A valine stands out from one helix of the target, an antibiotic biosynthesis monooxygenase from Pseudomonadota, and a 72-residue helical minibinder gathers its side chains around it. Every structure and outcome described here comes from computation, and none has been checked by experiment.

The target sequence is MSNDLAALSPAPVFRIDKFVVPAEVRATFIAQMQRIQATLRTLPGCQRTLVLDQTGGSGEFNVLTLVEWANEEAVASAAVVVKKKFADEGFDPAAFTRNAGVRSDQGFYAVA

The starting binder, and first template, is LKEEIRKAAKRYDPKMTERQVDQMVKLTLNFMKTRREFVEEARHHHHGYEDVKKFYFGMTLDEIVAYLAGLP

The two are predicted to dock like this:
Amino acid sequence: MSNDLAALSPAPVFRIDKFVVPAEVRATFIAQMQRIQATLRTLPGCQRTLVLDQTGGSGEFNVLTLVEWANEEAVASAAVVVKKKFADEGFDPAAFTRNAGVRSDQGFYAVA
Amino acid sequence: LKEEIRKAAKRYDPKMTERQVDQMVKLTLNFMKTRREFVEEARHHHHGYEDVKKFYFGMTLDEIVAYLAGLP
Repeated sequence: MSNDLAALSPAPVFRIDKFVVPAEVRATFIAQMQRIQATLRTLPGCQRTLVLDQTGGSGEFNVLTLVEWANEEAVASAAVVVKKKFADEGFDPAAFTRNAGVRSDQGFYAVA
Repeated sequence: LKEEIRKAAKRYDPKMTERQVDQMVKLTLNFMKTRREFVEEARHHHHGYEDVKKFYFGMTLDEIVAYLAGLP
């Protein structure tokens, strides 16, 4: 199948974070990730959000988050908007994660 | 500016591949463009323009890269 149209269209950008979350804070951490994603869903270009809780396997990461953005511009615009929004609310997501003792592996992905 | 962003990305994570660095450059340039537009919108509405300007334009390049790499 030719993908000439895909070459002309912006490709979706996935932000996928993998976490090692201590057992005692896991429920609280998941709830906070869900709250953050609820905010992200209000922003232009946010197409999909998931908070994934590990149910099996031997992988070291027990919580994953996924956010699908329509394009890179949507990611950048959301980043601008949420930085001020969270600062105004007195919420620092990076500090929250760090203070909870969570180890993070954060990345951007595209469909292969 | 692109070269300065590349240097900041490598300072943030020396293990970044060229593809990852290229993505960070694009994202950072888009962030800087968008924040300029966001600050300009605040100026036209006279809603806390100086505070919004200081908030966004006070970020160093290293701070922008770290923020974008660690987006929630």

That valine, Val80, lies between the target's acidic Glu72 and Glu73 and its basic Lys83 and Lys84. Each mutant is compared with the template, the best design so far.

The first mutant carries F55M in the binder's third helix, where Phe55 rests against target Lys83, Lys84 and Ala87. Predicted binding is greatly improved, and this mutant becomes the template. Met55 keeps both lysines and releases Ala87, while binder Phe38, Val52 and Tyr56 gain lysine contacts. A flexible side chain may let its neighbors settle closer.

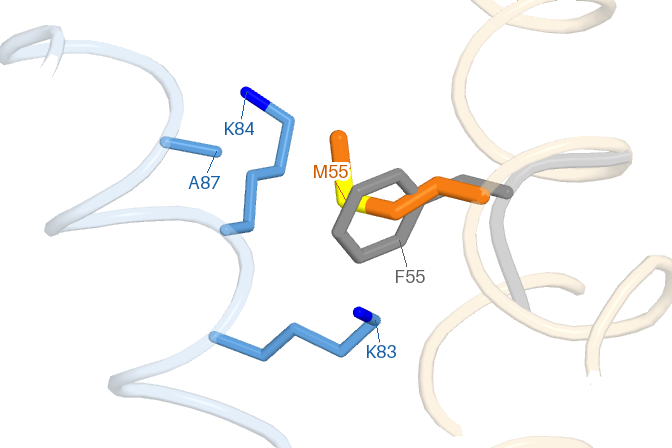
F55M beside target Lys83, Lys84 and Ala87, with the old side chain gray, the new one orange and target residues blue. In every panel, a dashed line is a polar contact in that particular model; the discussion ignores those that don't recur across predictions.

Y67F removes a hydroxyl from the fourth helix, where Tyr67 touches target Ala79 and Lys83 and hydrogen-bonds to their backbone. The edit is predicted to be harmless, but is not kept. Phe67 retains the packing without the bonds, suggesting that the ring does most of the work.

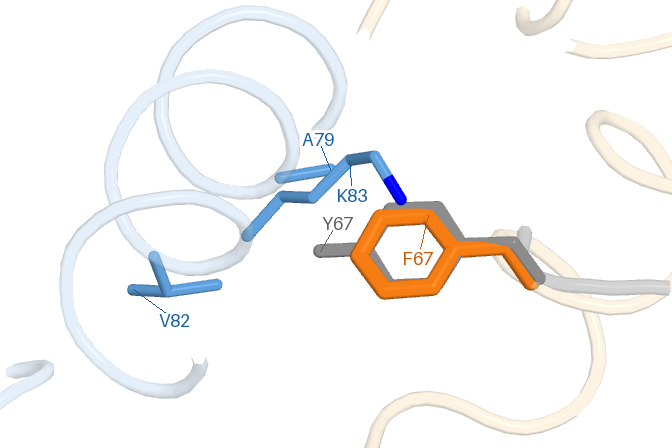
Y67F with target Ala79, Val82 and Lys83.

In the second helix, N30D replaces an asparagine that only grazes target Glu73 and Ala76. The mutant underperforms in silico. Asp30 brings a negative charge near target Glu72 and Glu73, and repulsion probably outweighs a new salt bridge from binder Lys26 to Glu73.

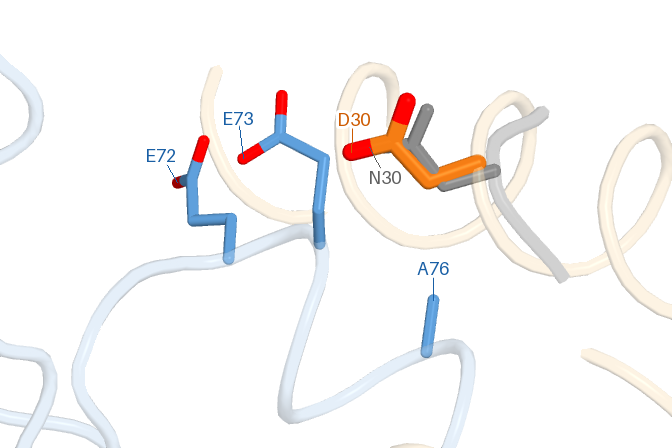
N30D near target Glu72, Glu73 and Ala76.

L68F enlarges a fourth-helix leucine in faint contact with target Arg15, Ala79 and Phe108. Predicted binding is sharply reduced. Phe68 reaches target Ala76 and Ala79 and makes a backbone hydrogen bond to Arg15, but binder Leu27 loses Ala76 and Tyr67 its bond to Lys83. The ring may wedge its neighbors out of position.

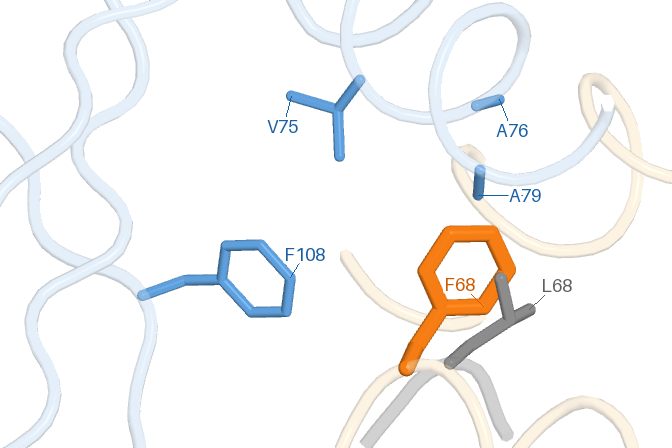
L68F among target Val75, Ala76, Ala79 and Phe108.

F38L shrinks a second-helix residue lying against target Val80 and Lys84. This edit is expected to hurt. Leu38 holds only Val80, and contacts gained by binder Asn30 and Thr34 apparently fail to compensate in this template.

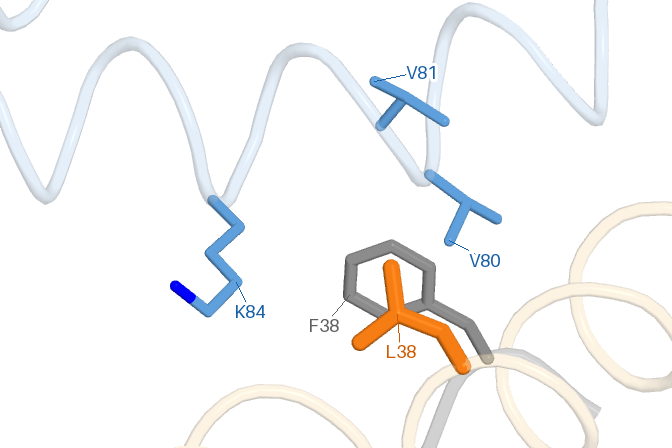
F38L facing target Val80, Val81 and Lys84.

Another mutant combines F38Y, L68I and P72V. Phe38 and Leu68 begin as before, while Pro72, at the binder's tip, touches target Ile36 and Pro93. Together the edits are predicted to be harmful. Tyr38 and Val72 keep the old partners, and Ile68 gains packing against target Phe108 and a backbone bond to Arg15, although binder Leu27 loses Ala76. The contacts neither explain the decline nor single out an edit.

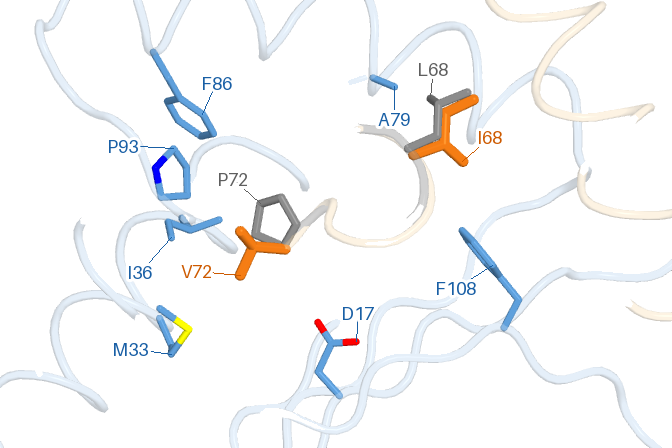
P72V and L68I with target residues including Ile36, Ala79, Pro93 and Phe108.

N30A trims the asparagine that skirts target Glu73 and Ala76. Predicted binding is unchanged, and the template stays. Ala30 is just as loosely engaged, which supports charge as the trouble with aspartate here.

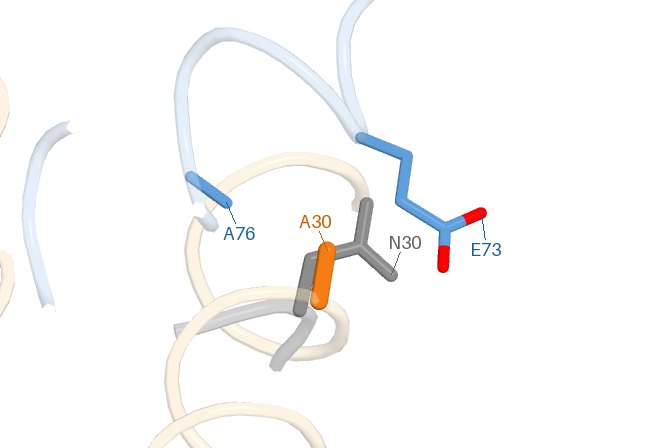
N30A beside target Glu73 and Ala76.

K26N exchanges a second-helix lysine that leans on target Glu72. It is expected neither to help nor to hurt, and is set aside. Asn26 hydrogen-bonds to the same glutamate, perhaps an even trade.

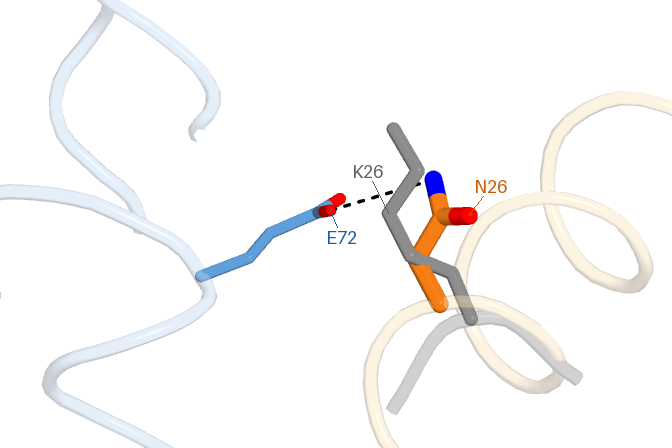
K26N with target Glu72.

Next door, L27W replaces a leucine nestled against target Val75, Ala76 and Phe108. The mutant underperforms badly in silico. Trp27 touches Glu72 and Phe108 but gives up Val75 and Ala76, and binder Gln23 loses Phe108. The indole seems too large for this space.

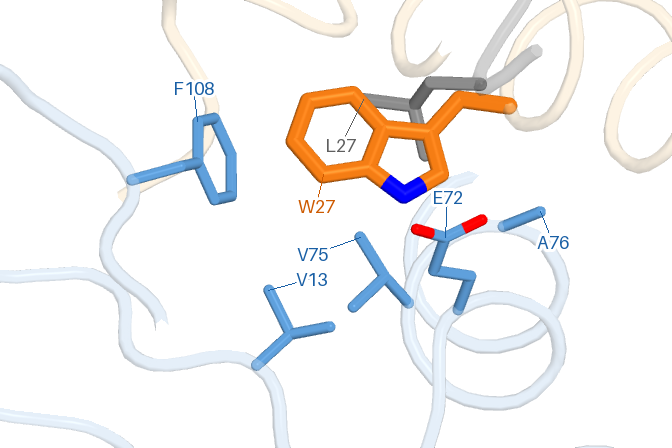
L27W among target Val13, Glu72, Val75, Ala76 and Phe108.

F31K puts lysine in the second helix where phenylalanine covers target Ala79 and Val80. The edit is predicted to be very harmful. The binder can no longer be placed reliably, so its new contacts are unknown. Burying a charge against nonpolar side chains is the likely cost.

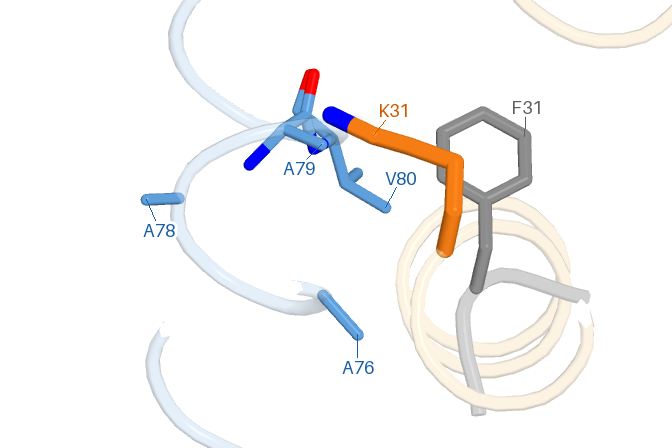
F31K, laid onto the earlier design's pose, with target Ala76, Ala78, Ala79 and Val80.

Y56N alters a third-helix tyrosine that presses on target Val80 and Lys83 and hydrogen-bonds to the backbone of Val80 and Lys84. Predicted binding is greatly reduced, and no dependable arrangement of the complex emerges. Asparagine presumably lacks the reach and nonpolar surface to stand in for the ring.

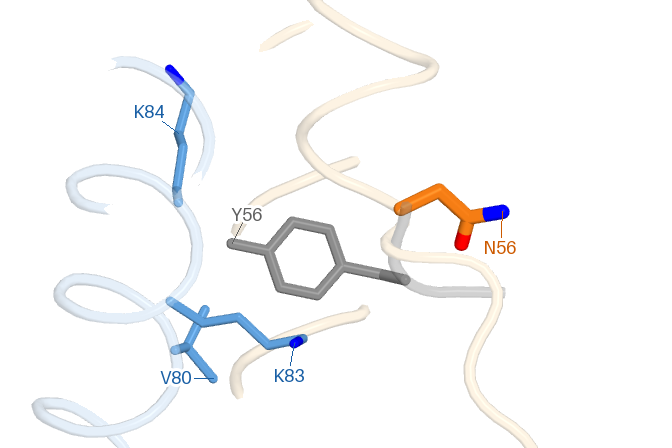
Y56N near target Val80, Lys83 and Lys84.

In the binder's terminal loop, L71F replaces a leucine that touches target Ala79 and bonds through its backbone to Arg15. The mutant outperforms the template in silico and takes its place. Phe71 keeps both interactions and adds target Leu40, Val75, Ala78 and Val82, though binder Pro72 leaves Pro93. The ring appears to fill a hydrophobic hollow that leucine leaves partly empty.

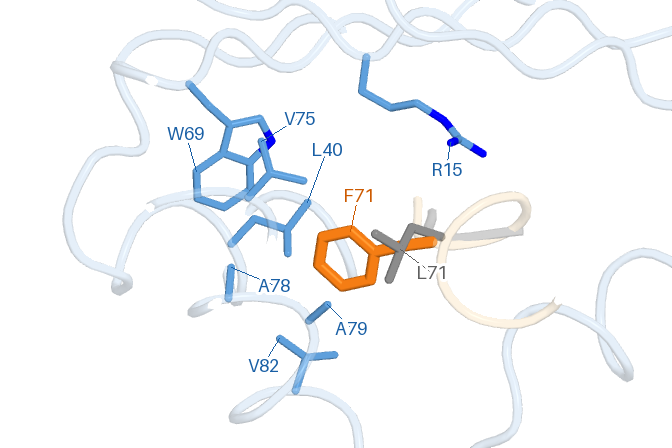
L71F with target Arg15, Leu40, Trp69, Val75, Ala78, Ala79 and Val82.

K26R, T34A and R35A arrive together in the second helix. Lys26 now forms a salt bridge with target Glu72, Thr34 meets Ser77 and Val80, and Arg35 lies against Val80. The combination is expected to help, and all three edits enter the template. Arg26 keeps the bridge and Ala34 the packing, while Ala35 hardly reaches Val80. Smaller, less polar neighbors may suit the valine, but no edit can be credited alone.

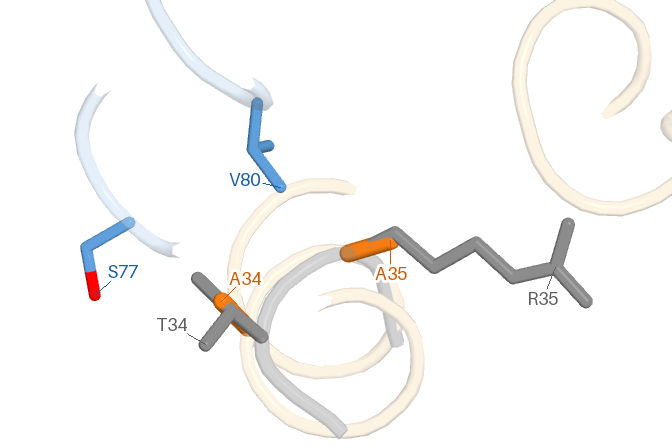
T34A and R35A beside target Ser77 and Val80.

The next mutant joins N30L, Y56F and G70N. In the template, Asn30 touches target Glu73, Tyr56 retains its packing and backbone bonds, and Gly70, in the fourth helix, brushes target Arg15 and Gln106. Predicted binding is unchanged, so none is carried forward. Leu30 adds target Glu72, Asn70 remains peripheral, and Phe56 holds Val80 and Lys83 without hydrogen bonds. Unless the edits offset one another, the ring at position 56 matters more than its hydroxyl.

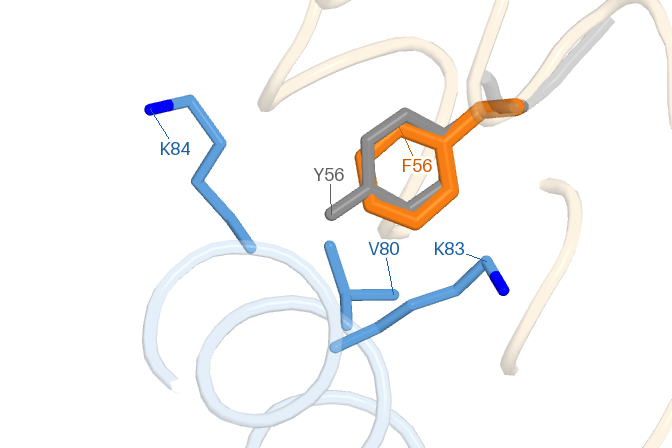
Y56F with target Val80, Lys83 and Lys84.

V52I lengthens a third-helix valine in contact with target Lys84. The edit is predicted to be harmless, and the template stands. Ile52 meets the same lysine, so the extra carbon seems to find nothing new.

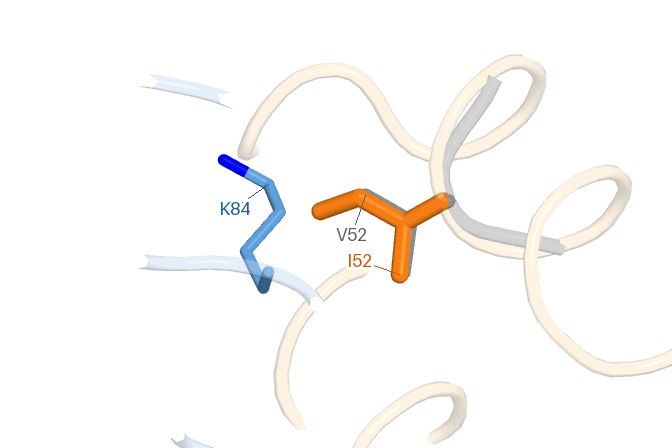
V52I next to target Lys84.

F38L returns on the current template, where Phe38 spans target Val80, Val81 and Lys84. This time the mutant matches the template in silico, without replacing it. Leu38 again holds only Val80, but binder Ala35 now closes on that valine too. This adjustment may offset the loss, a sign that an edit's cost can depend on its neighbors.

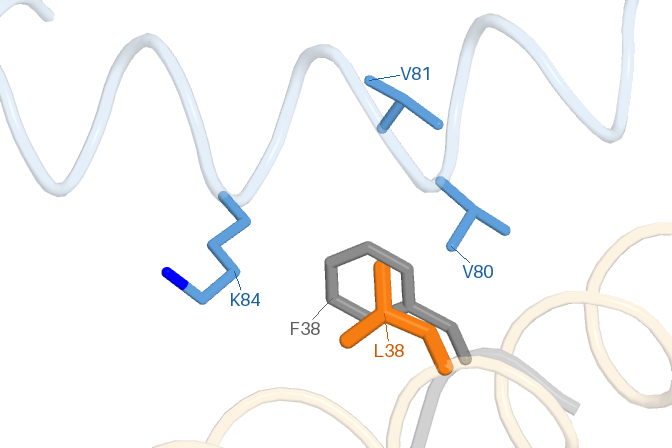
F38L with target Val80, Val81 and Lys84.

L27M changes the leucine now seated against target Glu72, Val75 and Phe108. Predicted binding is essentially unchanged, and leucine stays. Met27 keeps the same partners, although binder Gln23 loses Phe108. A slender, flexible chain apparently fits where tryptophan does not.

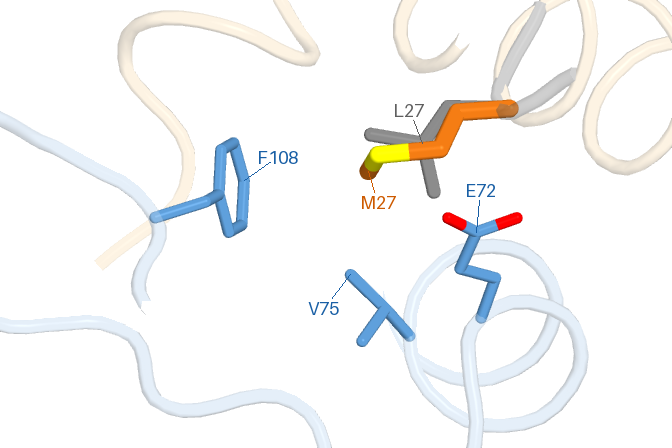
L27M beside target Glu72, Val75 and Phe108.

The best design overall carries K26R, T34A, R35A, F55M and L71F. It far outperforms the starting binder in silico, and its interface is modelled with confidence.

Its sequence is LKEEIRKAAKRYDPKMTERQVDQMVRLTLNFMKAAREFVEEARHHHHGYEDVKKMYFGMTLDEIVAYLAGFP

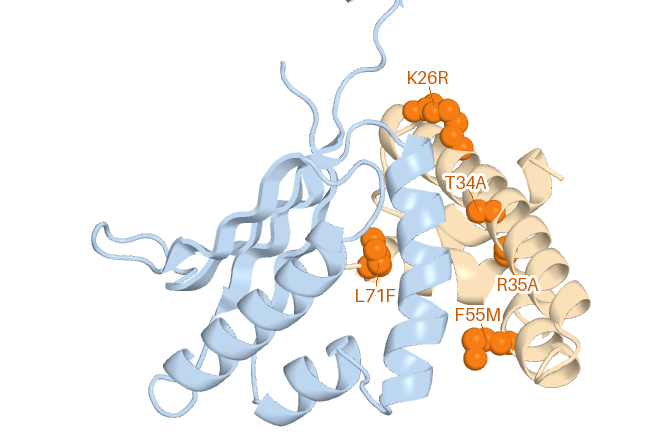
The final complex, with the target pale blue, the binder pale orange and side chains that differ from the start as orange spheres.

Against this target, the predictions favor a largely nonpolar collar around Ala79 and Val80, built from rings at binder positions 31, 56 and 67. The hydroxyl looks dispensable at 67, and probably at 56. Phenylalanine is the safer choice at binder position 38, with leucine tolerated only in the later template. The predictions also favor methionine at 55, along target Lys83 and Lys84, and phenylalanine at 71, reaching toward target Leu40 and Val82 while its backbone holds Arg15. Alanines at binder positions 34 and 35 and an arginine at 26, paired with target Glu72, are favored as a set.

Moderately sized nonpolar side chains suit binder positions 27 and 68, where bulky aromatics are expected to hurt. The other things to avoid in the binder, by these predictions, are a lysine at 31, a short polar residue at 56, and a negative charge at 30, opposite the target's glutamates.